Side-chain swaps in a minibinder designed against an HxlR family regulator

The target was an HxlR family transcriptional regulator from Bacteroidota, or possibly one domain of it, and the binder was a helical miniprotein of 86 residues.

Target sequence: MYERKLPVETECGLHLFMEVLNGKWKIKLIWCIHCGINRPGELRRKIPKASRRLLDTQLTQLVEHGILSKTSFDQKPLKVEYKLTRLGESLIPVIESTAKWGEANRSILEPLFSPV

Starting binder sequence: SSEMLEYLMYGLDDADSHIDDPEADKAWSAAYAALETVEKTGEGPQELVTALENYVAVVERKGDKDARSAAKDLKKLVKKYKRELQ

The two are predicted to dock like this:
Amino acid sequence: MYERKLPVETECGLHLFMEVLNGKWKIKLIWCIHCGINRPGELRRKIPKASRRLLDTQLTQLVEHGILSKTSFDQKPLKVEYKLTRLGESLIPVIESTAKWGEANRSILEPLFSPV
Amino acid sequence: SSEMLEYLMYGLDDADSHIDDPEADKAWSAAYAALETVEKTGEGPQELVTALENYVAVVERKGDKDARSAAKDLKKLVKKYKRELQ
Repeated sequence: MYERKLPVETECGLHLFMEVLNGKWKIKLIWCIHCGINRPGELRRKIPKASRRLLDTQLTQLVEHGILSKTSFDQKPLKVEYKLTRLGESLIPVIESTAKWGEANRSILEPLFSPV
Repeated sequence: SSEMLEYLMYGLDDADSHIDDPEADKAWSAAYAALETVEKTGEGPQELVTALENYVAVVERKGDKDARSAAKDLKKLVKKYKRELQ
């Protein structure tokens, strides 16, 4: 009896990927910053459903995981900006691929999540 | 000016980072929306001033020491902006 074996999660990078992006808004935050929306207020305006505290937590986690860098300029008023690291930039093609999959399957997926 | 609107954005961000209050959140959102309108269209600079002054007032009432310090800095920027409009 032979079945195709998928990599065990501990033997492939899928576990690491899921740990890095564990958070409801992390993919959206990465995408916004990729598009040049890099100030805390701008990010909050783009994601109005998220509380400021939740966004701050997820931004902090992305910085801690090496996906984002945070620059605080010592000036008045305090200037804060986020940028993708090289590791963070490497996620962009992956995120684009997942977005393409979602769009290609919108007619199937959207009714599942939008009860009428 | 474009530079002045940028300083106002940073001032809004700084004050926002020091306060967690529903009234302040509402006033902040109104001020930020007014700022985006001026930046995008050039229209509504007086509405922006009103919204910023309201936000500063809310933070001065509701905020702690750090929030009130950020509001004081923002208040100075608003005064400078008002002079540019005259």

The site on the target comprised the helical residues P40, G41, E42, R44, R45, R52 and R53, the strand residues L78, K79 and V80, and the loop residues R39, Q75, K76 and P77. It was thus rich in arginine and lysine. All structures and outcomes described here were computed, and no affinity measurement supports them. Each variant was made from the best design so far and compared with it.

Once D25→R was introduced in helix 2 of the binder, binding was expected to decrease relative to the starting design. The aspartate had formed a salt bridge with target R44, whereas the variant could not be placed on the target with confidence. Turning an attractive pair into two positive charges was the likely cause. D25 was retained.

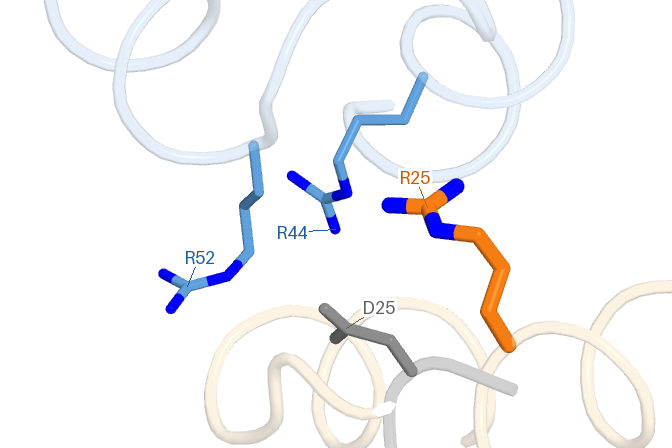
D25→R near target R44 and R52, with the old side chain in gray, the new one in orange and target residues in blue. Dashes in these pictures mark polar contacts in a single prediction; the text follows the consensus of the predictions, so the two can differ.

For binding to the target, Y10→N in helix 1 was predicted to be beneficial. The tyrosine had hydrogen-bonded to target R39 and E81 and lain against R39, P77 and K79. Asparagine kept the bond to R39 and the packing with P77 and K79, while binder M9 now packed against R39. The smaller polar residue may have let this helix fit more comfortably, although the contacts did not clearly explain the gain. The swap was carried forward.

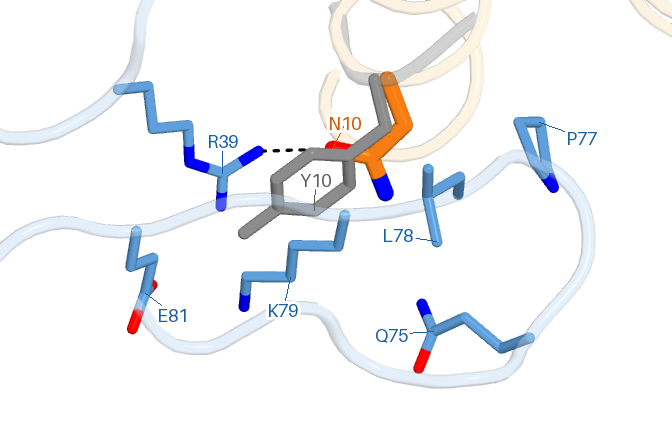
Y10→N with target R39, Q75, P77, L78, K79 and E81.

The neighbouring swap, M9→K, tended to improve modelled binding. Lysine rested against target R39, as methionine had, and added a salt bridge to target E42. Its long aliphatic stem could stand in for methionine while its charged tip reached an acid, which apparently outweighed the loss of a salt bridge between binder E6 and target K79. This variant became the best design so far.

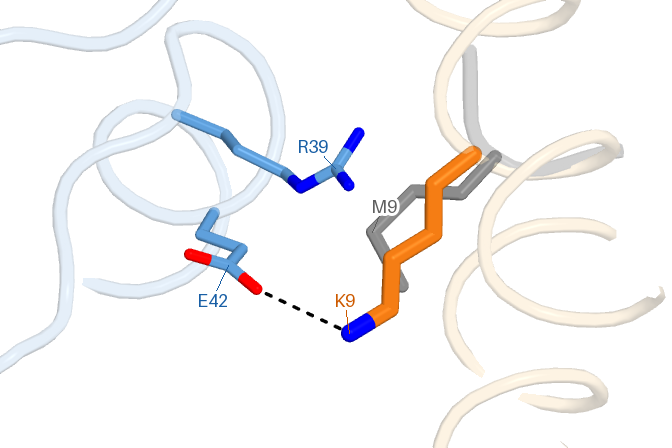
M9→K beside target R39 and E42.

According to the model, D14→Q in helix 1 probably raised affinity for the target. The aspartate had only grazed target P77. Glutamine, which is longer and can donate a hydrogen bond, packed against target L78 and bonded to its backbone, and binder D73 gained a salt bridge with target K76. The extra reach plausibly accounted for the improvement, and Q14 was kept.

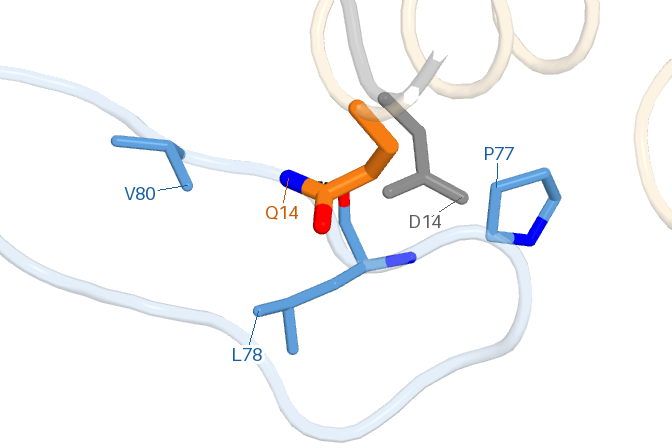
D14→Q with target P77, L78 and V80.

With E6→A in helix 1, binding was expected to fall below that of the best design so far. The glutamate had made a salt bridge with target R39, which alanine scarcely reached, and binder Q14 also lost its hydrogen bond to the backbone of target L78. This suggested that an acid here helped to hold the helix in place. The swap was discarded.

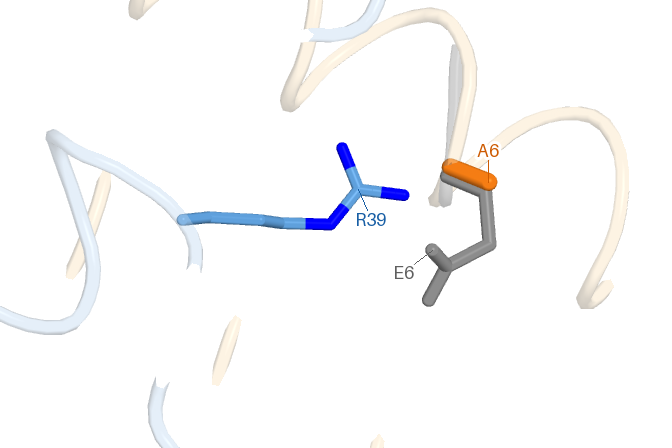
E6→A next to target R39.

I19→L, in the binder loop following helix 1, was predicted to be detrimental. The backbone of I19 had hydrogen-bonded to target R52, but leucine made only marginal contact with that arginine. Isoleucine branches closer to the main chain than leucine does and may have favored a suitable loop shape, so it stayed.

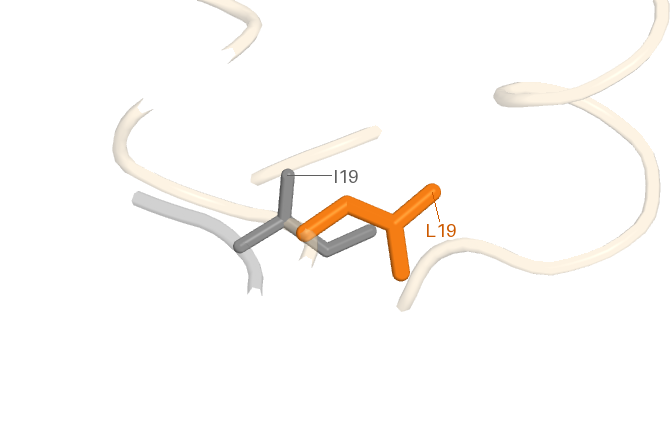
I19→L, with no target residue near enough to be drawn.

Y32→N in helix 2 tended to worsen computed binding, and by a large margin. The tyrosine ring had covered target G41 and R45, whereas asparagine hydrogen-bonded to target R39 instead. Helix 1 also suffered: binder E6 and N10 lost their bonds to target R39, and K9 lost its salt bridge to target E42. A broad ring over the surface left open by glycine seemed to support the whole arrangement, and Y32 was retained.

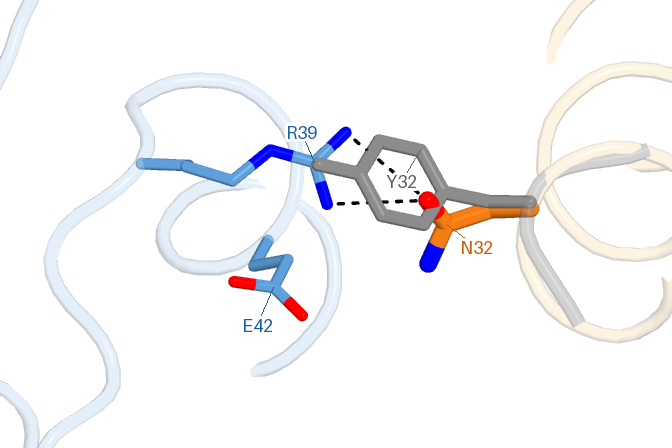
Y32→N with target R39 and E42, the old binder laid onto the new pose.

In the model, K9→G probably lowered affinity a great deal. Glycine had no lasting contact with the target, giving up both the packing against R39 and the salt bridge to E42. Binder E6 lost its salt bridge to target R39 and N10 its bond to the backbone of target P77, although binder D25 gained a pairing with target R52. Besides removing a useful side chain, glycine may have loosened helix 1. The lysine remained.

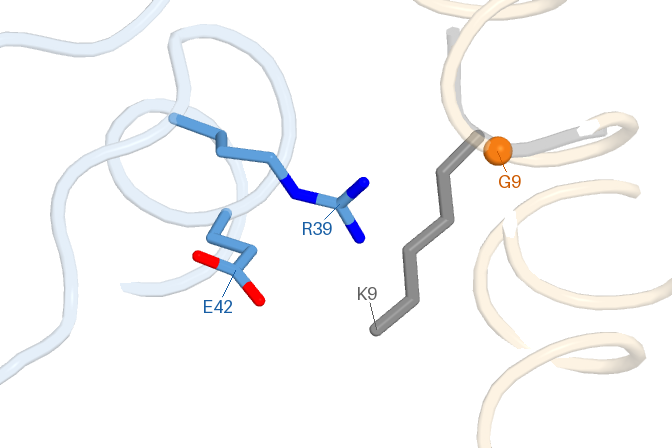
K9→G beside target R39 and E42.

When I19→F was considered, binding was expected to decrease. Phenylalanine preserved the backbone hydrogen bond to target R52, and new contacts appeared between binder D13 and target R39, binder D16 and target R44, and binder Y32 and the backbone of target E42. These gains left the outcome unexplained. Since both leucine and phenylalanine fared worse, the fit of isoleucine within the loop may have mattered more than the bond alone. I19 was again kept.

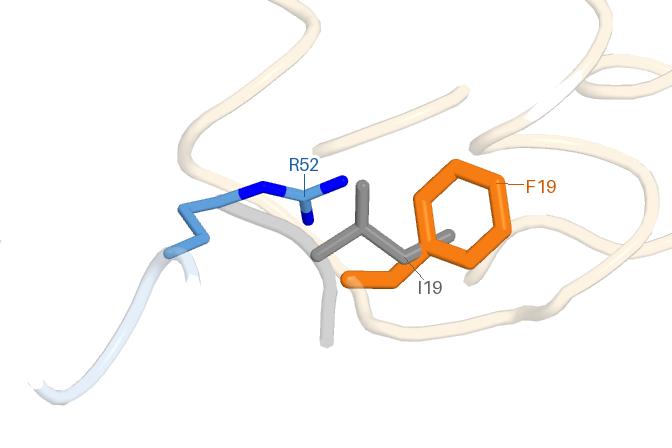
I19→F near target R52.

Together, T50→S in helix 3 and L77→E in helix 4 were predicted to be beneficial. Binder position 50 had no persistent contact with the target before or after. Binder E77 packed against target P77, as the leucine had. Elsewhere, binder D73 gained packing against target K76, and Q14 lost its bond to the backbone of target L78. An added acid may have suited the basic surface, but neither swap was tested alone, so neither could be given the credit. Both entered the best design so far.

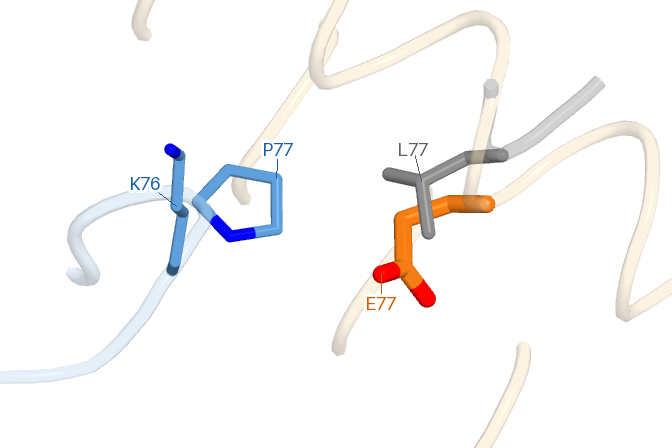
L77→E in the binder, with target K76 and P77.

D73→F in helix 4 tended to weaken modelled binding substantially. The aspartate had both packed against target K76 and formed a salt bridge with it, and phenylalanine kept only the packing. Charge pairing therefore appeared to be the valuable part of this contact, for which a larger nonpolar surface was no substitute. The variant was set aside.

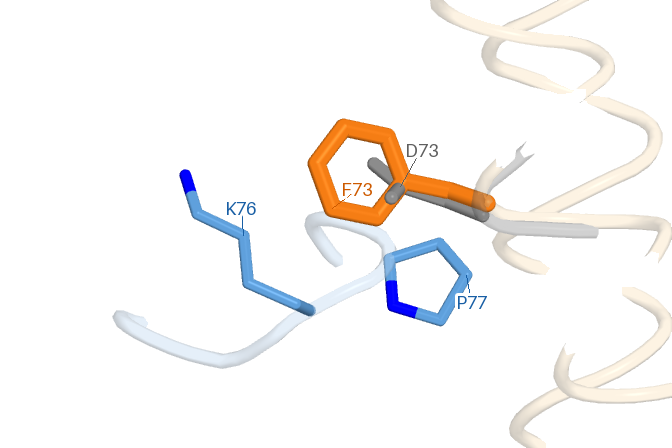
D73→F with target K76 and P77.

By the model's estimate, E36→R in helix 2 probably cost a large amount of affinity. The glutamate had lain along target R45 and formed a salt bridge with it, while the arginine found no stable partner. Salt bridges from binder K9, D20 and D25 to target E42, R53 and R44, respectively, also disappeared. New bonds from binder E6, Q14 and D16 to target K79, L78 and R45 did not compensate. Repulsion from R45 had probably shifted the binder, and E36 was retained.

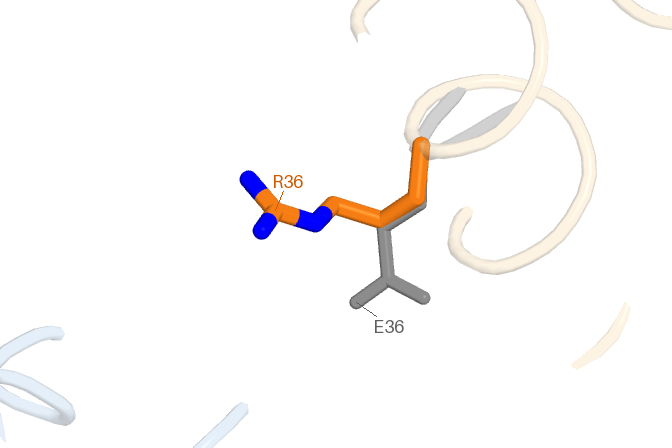
E36→R, with the old binder laid onto the new pose and no target residue near enough to be drawn.

Once E6→A was repeated, now in a binder carrying S50 and E77, binding was expected to decrease sharply. The glutamate had still been paired with target R39, and without it no reliable pose emerged. The direction matched the earlier alanine variant, and the larger penalty suggested that the cost of a swap depended on the surrounding sequence. It was not adopted.

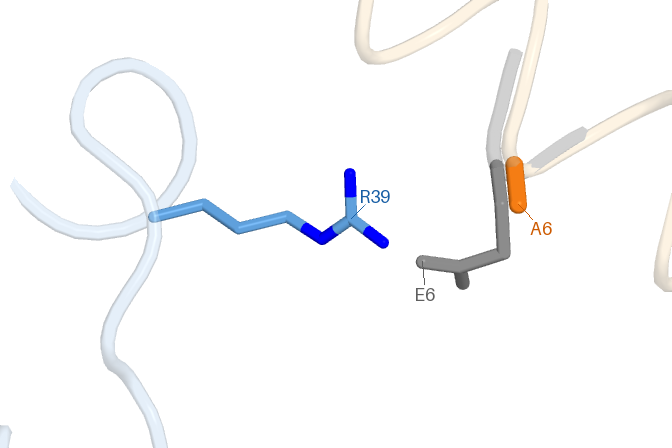
The repeated E6→A swap beside target R39.

E6→R was predicted to be strongly detrimental. It replaced the acidic partner of target R39 with a like charge, and the position of this variant on the target was also uncertain. Because a short neutral residue and a long basic one had both fared poorly, the negative charge was the likeliest requirement. E6 stayed.

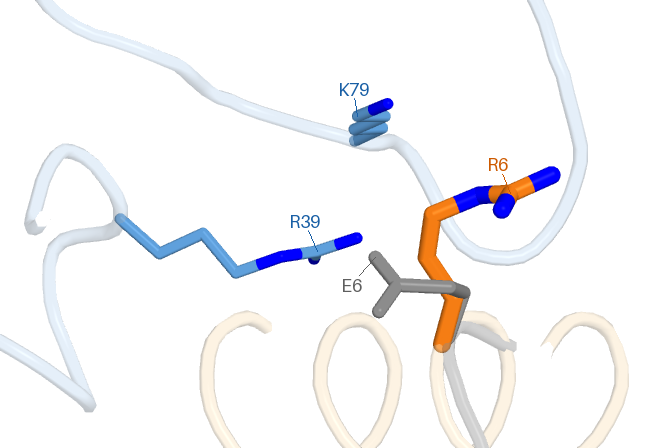
E6→R with target R39 and K79, the variant laid onto the earlier design's pose.

E77→Y in helix 4 tended to reduce computed binding. The glutamate had packed against target P77. Tyrosine did the same, and also packed against target K76 and hydrogen-bonded to its backbone, so the direct contacts did not account for the decline. Loss of negative charge near a basic loop was one possible reason. The glutamate was kept.

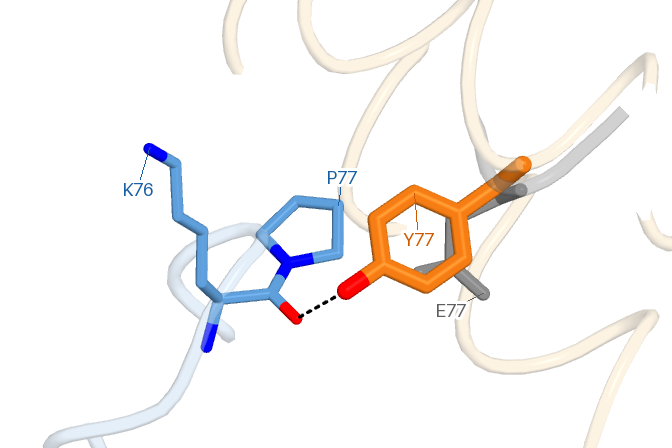
E77→Y in the binder, with target K76 and P77.

The model indicated that W28→L in helix 2 probably lowered affinity considerably. Tryptophan had spanned target G41, R44 and R45, whereas leucine only brushed R44. Binder D20 lost its salt bridge to target R53, and D73 lost both contacts with target K76, although binder E6, Q14 and D16 gained contacts with target K79, L78 and R44. Hydrophobicity alone seemed unable to replace a wide, flat ring, which can stack against arginine side chains. The swap was rejected.

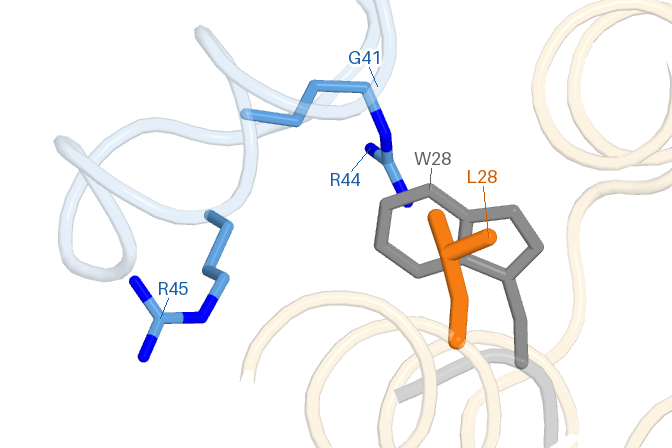
W28→L with target G41, R44 and R45.

With W28→Q, binding was expected to fall far below that of the best design so far. Glutamine hydrogen-bonded to the backbone of target G41 but did not reproduce the packing of the ring. The salt bridge from binder D20 to target R53 was lost, while binder E6, Q14 and D20 gained contacts with target K79, L78 and R52. As neither a polar nor an aliphatic replacement sufficed, aromatic size and shape appeared decisive, and W28 was retained.

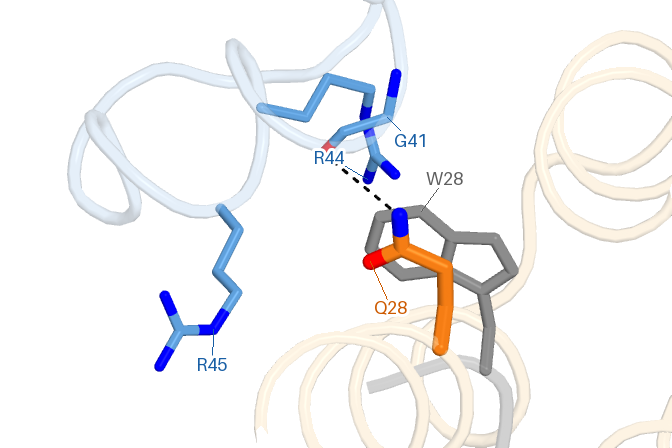
W28→Q with target G41, R44 and R45.

The best design overall carried M9→K, Y10→N, D14→Q, T50→S and L77→E. It was predicted to bind far better than the starting design, and its interface was modelled with confidence.

Final binder sequence: SSEMLEYLKNGLDQADSHIDDPEADKAWSAAYAALETVEKTGEGPQELVSALENYVAVVERKGDKDARSAAKDLKKEVKKYKRELQ

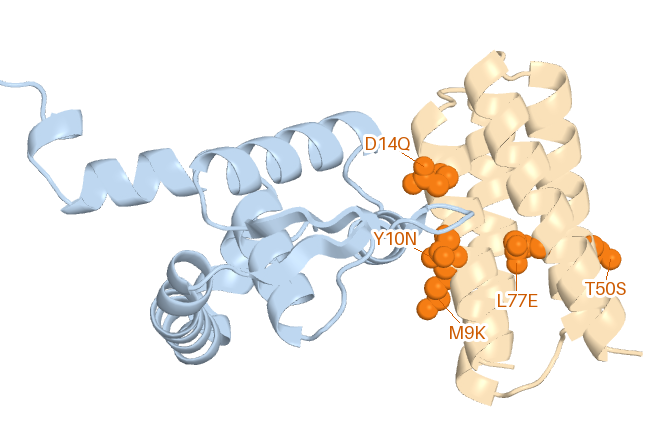
The final complex, with the target in pale blue, the binder in pale orange and the side chains that differ from the start as orange spheres.

The predictions favored a binder with large aromatic residues, W28 and Y32, over the patch formed by target G41, R44 and R45, surrounded by acids facing the target's basic residues. Binder E6, D25, E36 and D73 paired with target R39, R44, R45 and K76, respectively. Binder D16 paired with target R44 and R52, and D20 with target R53, although neither was varied. Helix 1 fared best with lysine at position 9, within reach of target E42, and with neutral amides at positions 10 and 14 near target P77 and L78. Isoleucine was preferred at binder position 19, and glutamate over tyrosine at position 77. The changes to avoid, on these predictions, were shrinking either aromatic residue, neutralizing or reversing the tested acids, and placing glycine at position 9. Additional contacts alone were no guarantee of better predicted binding.